# Side-chain swaps in a minibinder against Cenarchaeum symbiosum transcription factor E

An arginine stands out at this site on the HTH TFE/IIEalpha-type domain of transcription factor E from Cenarchaeum symbiosum. It projects from a helix beside a hydrophobic patch, offering a binder both a charged tip and an aliphatic stem.

Target sequence: YEDPFIRIAVMIGGDEYLKVARSLLKAEDATDEEIASSTGLRINMVRKVLYDLFGKSLISGVRVKDERKGWFVYRWRSRREEVE

Starting minibinder, 75 residues: MSRREALRRFQRALERLLKVAERPNAVSPREHQRRINRYVRIMRAILRRFPRVDRHEIEIFIVLLQIIRRQNANQ

Structure prediction before any mutation:
């Protein structure tokens, strides 16, 4: 049995969606770069998957300040990780 | 029925609907649609009583309905 989030991701887009979805469930949140590193997918593919899942309301993102660079980055999470 | 019971039943039906949709050619098209209709009917009935039973499960259900519609349009 797999988490319904993983199963719906596979049905949307196959292996790339599977890998991104699993990475999101393992971490509380992640940047696109962290997901690309953990999955081995190219950054542009990771971003395509993330934006598609976001548009479907299956994931969310928050902007946080990168402490090293002082710039804001998006940290992505599954909706199960969202605080109510 | 309690909210917890409703969520458990919604999750069970979602699991079964996912199994049906994951193998759209496992049975005849008529039987496939009959199984989809059964689980969708159960889940919609739960949502009429508990429209906010679980946000994430509901969003998965909505996306799954879209996938099923695309599968049917390709047949």

Every structure and binding outcome described here comes from computation, not experiment.

In helix 1 of the starting binder, Glu15 and Glu22 form salt bridges with that arginine, target Arg7, while Leu18 rests against it and target Pro4. In binder helix 3, Ile60, Val63, Leu64 and Ile67 cover a target patch that includes Phe5, Ile8, Met11, Ile12 and Leu58. Binder residues 55 to 57 face the target loop carrying Arg79 and Arg80.

Swaps always refer to the binder. Each variant is built on and compared with the reference, the best design up to that point.

## The contacts around target Arg80 and Arg7

The swap p.His56Glu is predicted to be neutral. In helix 3, His56 lies against target Phe5, Arg79 and Arg80. Glutamate forms a salt bridge with Arg80 and a hydrogen bond to its backbone, but leaves Phe5 and approaches the like charge of target Asp3. These gains and costs plausibly cancel, and His56 stays.

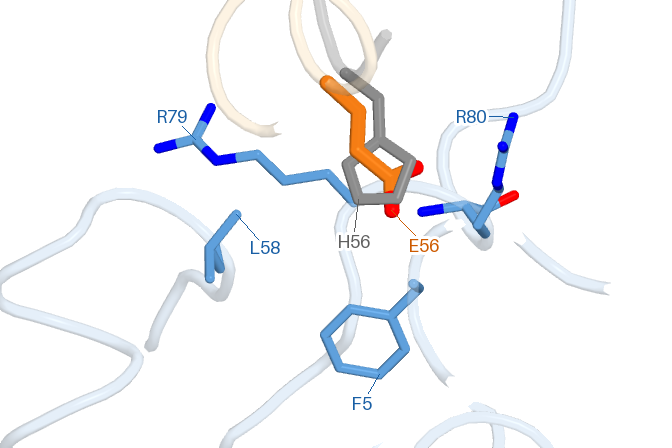
Close-up of p.His56Glu, with the old side chain in gray, the new one in orange, and target Phe5, Leu58, Arg79 and Arg80 in blue. Here and below, any dashes link polar atoms that lie close in one sampled model; a bond that most other predictions lack is treated as absent in the text.

In helix 1, p.Lys19Trp is predicted to be tolerated, without improving on the reference. Lysine and tryptophan both only graze target Arg7, so the large ring seems to find little to cover. Elsewhere, binder Arg4 gains a salt bridge with target Glu84, while binder Glu15 and Glu57 lose theirs. The swap is not kept.

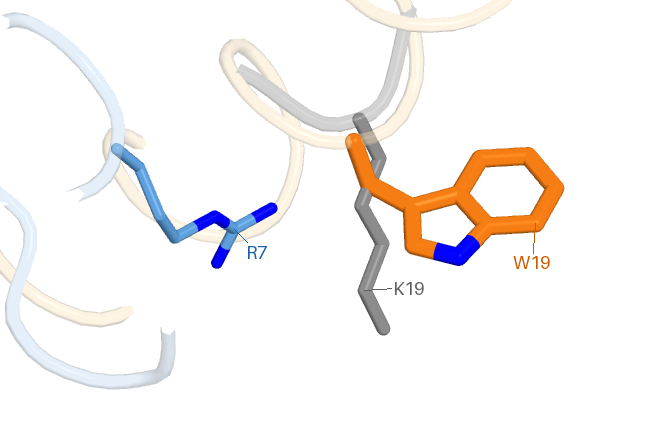
The p.Lys19Trp swap beside target Arg7.

A variant combining p.Glu15Asp and p.His56Tyr ranks about level with the reference. Asp15 keeps the salt bridge to target Arg7 and adds a backbone hydrogen bond with it, but loses contact with target Tyr1. Tyr56 preserves the packing of histidine and adds a hydrogen bond to target Asp3. This variant alone cannot separate their effects, and neither swap is carried forward.

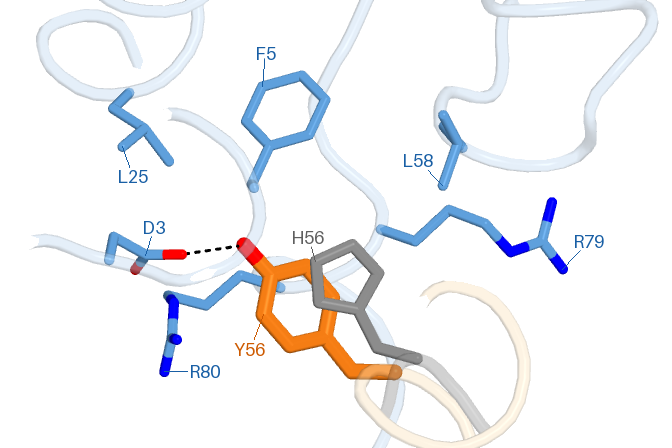
The p.His56Tyr swap among target Asp3, Phe5, Leu25, Leu58, Arg79 and Arg80.

With p.Glu15Asp alone, predicted affinity is far lower. The contacts do not explain the drop, since Asp15 still touches target Tyr1, pairs with Arg7 and adds the backbone hydrogen bond. Comparison with the preceding variant suggests that Tyr56 offsets a cost of the shorter acid, although tyrosine is not tested alone. Glu15 remains.

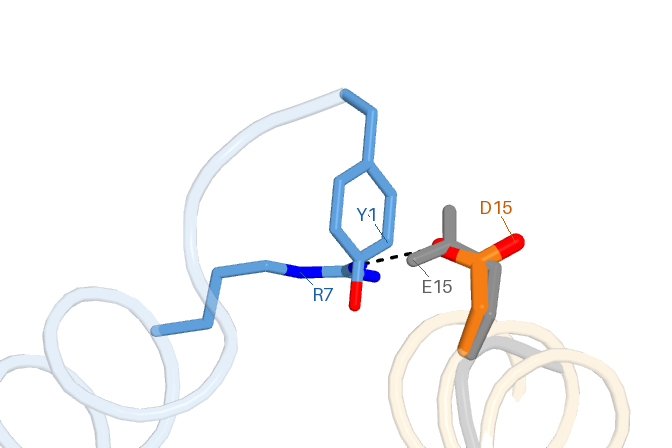
The p.Glu15Asp swap with target Tyr1 and Arg7.

The p.His56Trp variant probably ranks lower. Tryptophan retains the target neighbors of histidine and also reaches Ser78. However, binder Glu57 loses its salt bridge to target Arg80, Glu59 leaves target Ser57, and Ile60 leaves target Ile8. The bulky indole may disturb the seating of helix 3, and the reference is unchanged.

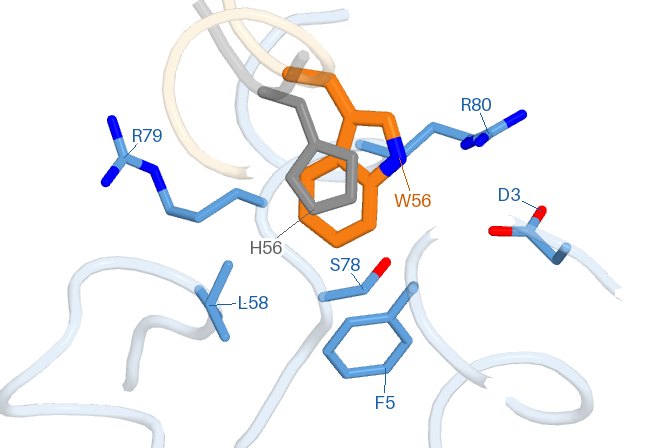
The p.His56Trp swap among target Asp3, Phe5, Leu58, Ser78, Arg79 and Arg80.

## The hydrophobic patch and its rim

Predicted affinity is slightly higher with p.Leu18Ile. Both isomers sit in helix 1 against target Pro4 and Arg7, so no new partner accounts for the gain. The branch nearer the backbone may give isoleucine a marginally better fit to the proline ring and arginine stem. This variant becomes the reference.

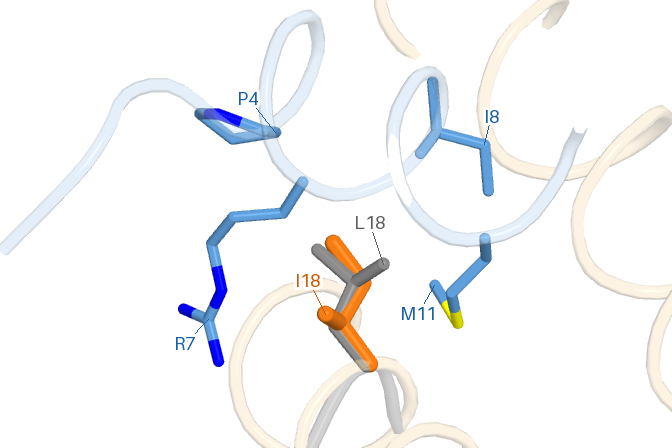
The p.Leu18Ile swap with target Pro4, Arg7, Ile8 and Met11.

Together, p.Lys19Ala and p.Glu59Gln are predicted to be beneficial. Ala19, like lysine, hardly reaches target Arg7, and Gln59 in helix 3 lies against target Ser57 as glutamate does. Removing a positive charge near Arg7 could help, as could placing a neutral amide where an acid may be partly shielded from water. The credit cannot be assigned to either swap, and both enter the reference.

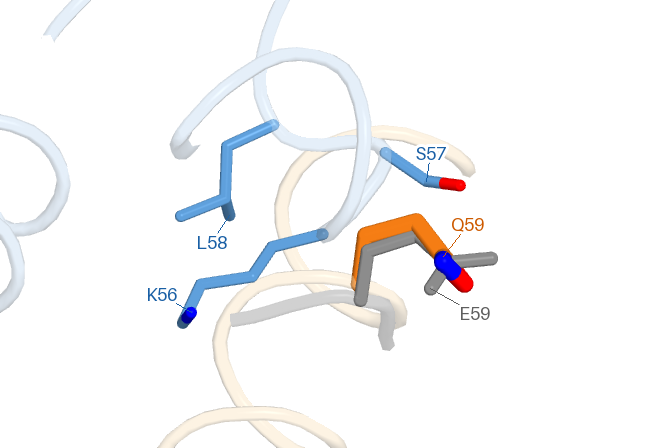
The p.Glu59Gln swap beside target Lys56, Ser57 and Leu58.

The swap p.Ile60Tyr is predicted to be severely damaging. Ile60 of helix 3 fits against target Pro4, Phe5 and Ile8, whereas the tyrosine variant cannot be placed reliably on the target. A long ring ending in a hydroxyl is presumably too large or too polar for this surface. The reference keeps Ile60.

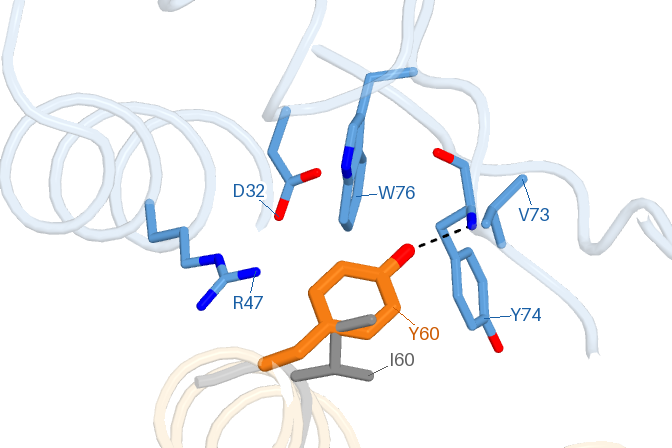
The p.Ile60Tyr swap, with the old binder laid onto the new pose and target Asp32, Arg47, Val73, Tyr74 and Trp76 drawn.

Predicted affinity is essentially unchanged by p.Ala19Gln. Glutamine remains at the fringe of target Arg7, as expected of a position that contributes little directly. Among the shifts elsewhere, binder Glu57 gains a salt bridge with target Arg80, while Val63 loses contact with target Ile8 and Ile12. Ala19 is retained.

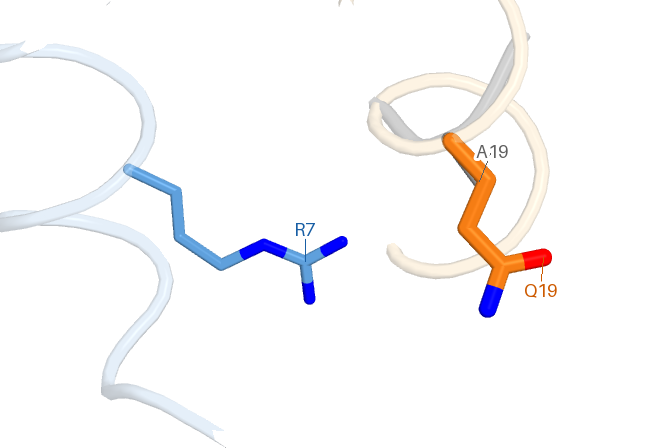
The p.Ala19Gln swap near target Arg7.

## Helix 1, outside and inside the contact surface

The p.Ala6Ser variant ranks alongside the reference. Neither alanine nor serine makes a lasting target contact from this early part of helix 1, which fits a neutral exchange of small residues. Farther away, a salt bridge appears between binder Asp54 and target Arg79, and the one between binder Glu15 and target Arg7 disappears. The swap is not adopted.

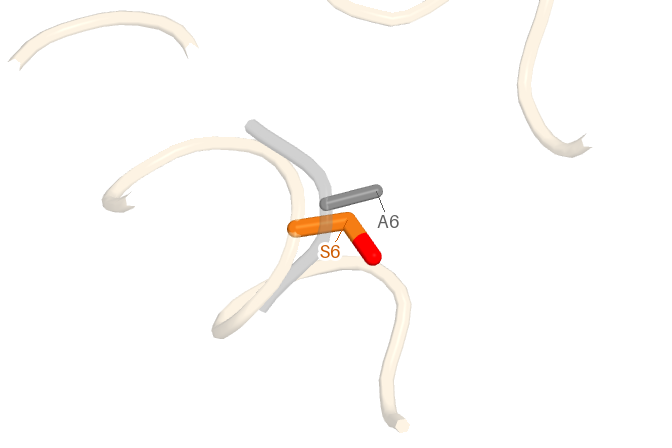
The p.Ala6Ser swap, with no target residue close enough to be drawn.

Introducing p.Ile18Lys gives a far lower predicted affinity. Ile18 supplies a nonpolar surface to target Pro4 and Arg7, and with lysine there the modelled complex has no dependable arrangement. A likely reason is that lysine sacrifices compact hydrophobic packing while bringing a positive charge next to the arginine. Ile18 stays.

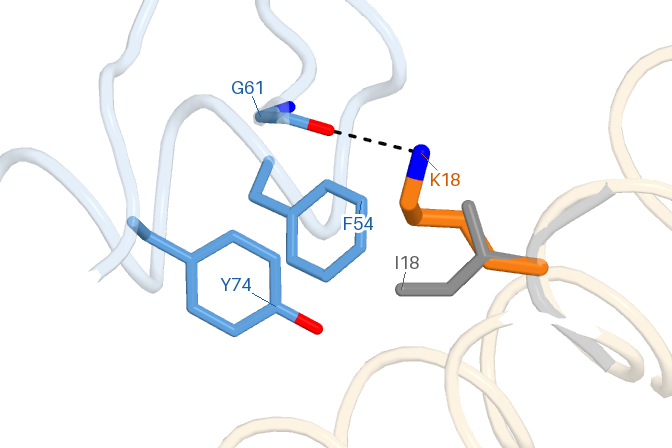
The p.Ile18Lys swap, with the old binder superimposed on the new pose and target Phe54, Gly61 and Tyr74 drawn.

The swap p.Ala6Arg is predicted to be strongly deleterious. Arginine, like alanine, has no persistent partner on the target, yet the binder adopts a different pose. Local contacts do not explain this. Because serine is tolerated, an indirect effect of the added bulk or charge is possible. The reference retains Ala6.

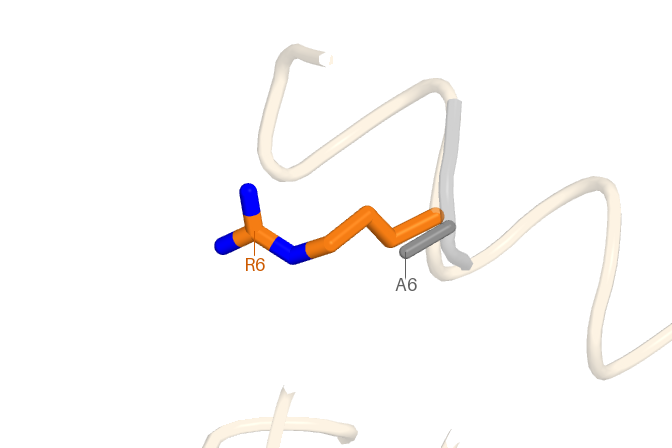
The p.Ala6Arg swap, with the old binder laid onto the new pose and no target residue near enough to be drawn.

## The surfaces facing target Phe5 and Arg7

The p.Ile60Leu variant ranks higher. Leucine keeps the contacts of isoleucine with target Phe5 and Ile8 but trades Pro4 for Leu58. Binder Ile18 now reaches target Ile8, while binder Ile67 no longer does. Given the tyrosine result, this position appears to suit a medium-sized aliphatic side chain, with the shape of leucine fitting the patch better. Leu60 joins the reference.

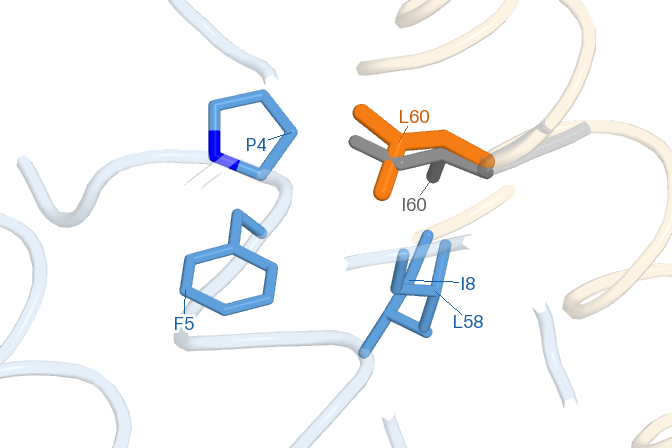
The p.Ile60Leu swap among target Pro4, Phe5, Ile8 and Leu58.

On this background, p.His56Phe is predicted to be neutral. His56 here touches only target Arg79 and Arg80, and phenylalanine extends that packing to Phe5 and Leu58. The wider nonpolar contact brings no clear predicted advantage, perhaps because the position lies at the edge of the patch. His56 is kept.

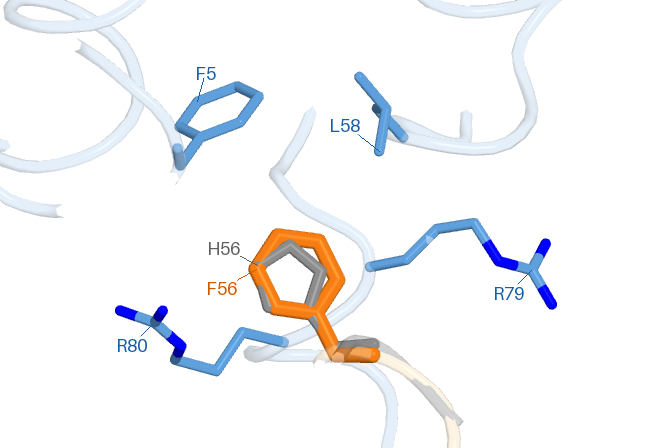
The p.His56Phe swap with target Phe5, Leu58, Arg79 and Arg80.

With p.Ala19Asp, predicted affinity stays about the same. Aspartate turns the marginal contact of alanine with target Arg7 into a salt bridge, but binder Arg23 also comes near that like-charged arginine. An exposed ion pair may add little where binder Glu15 and Glu22 already supply negative charge. The reference is unchanged.

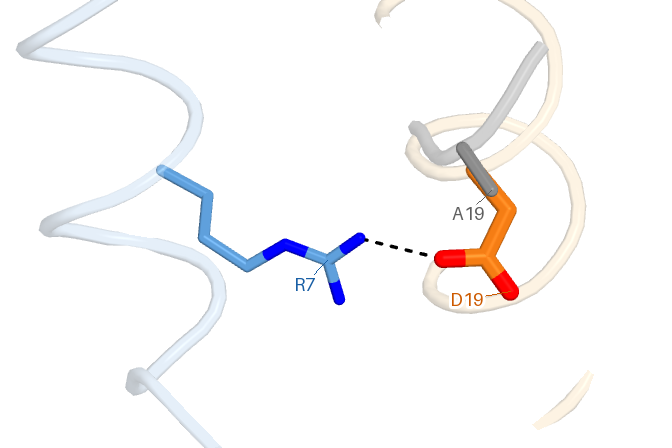
The p.Ala19Asp swap beside target Arg7.

## The interface as a whole

The best design overall is the reference established by p.Ile60Leu, which also carries p.Leu18Ile, p.Lys19Ala and p.Glu59Gln. Its predicted affinity is far higher than that of the starting design, and its interface is modelled with confidence.

Final sequence: MSRREALRRFQRALERLIAVAERPNAVSPREHQRRINRYVRIMRAILRRFPRVDRHEIQLFIVLLQIIRRQNANQ

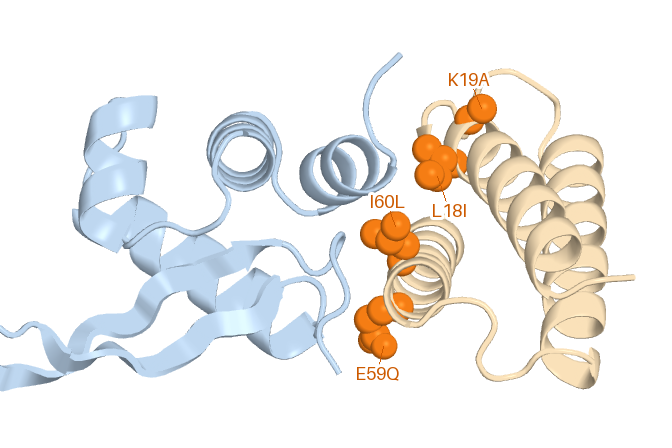
The whole final complex, with the target in pale blue, the binder in pale orange and the side chains that differ from the start as orange spheres.

The predictions favor a binder with medium-sized aliphatic side chains at the center of the interface. Binder Ile18 covers target Pro4, Arg7 and Ile8, and Leu60 covers target Phe5, Ile8 and Leu58. Binder Val63 extends this surface toward target Ile12, while Ala21 and Ile67 meet target Met11, although these positions are not varied.

Around that center, the favored design pairs binder Glu15 and Glu22 with target Arg7. Its neutral Gln59, introduced only together with Ala19, lies along target Ser57 and Leu58 and hydrogen bonds to the backbone of target Lys56. Binder position 19 accepts very different side chains, and position 56 accepts histidine, glutamate or phenylalanine, with added contacts at either bringing no clear predicted gain.

The predictions argue against lysine at binder position 18, tyrosine at 60, aspartate alone at 15, arginine at 6 and probably tryptophan at 56. Overall, they favor closely fitted aliphatic packing on the target's hydrophobic patch, flanked by glutamates that reach Arg7.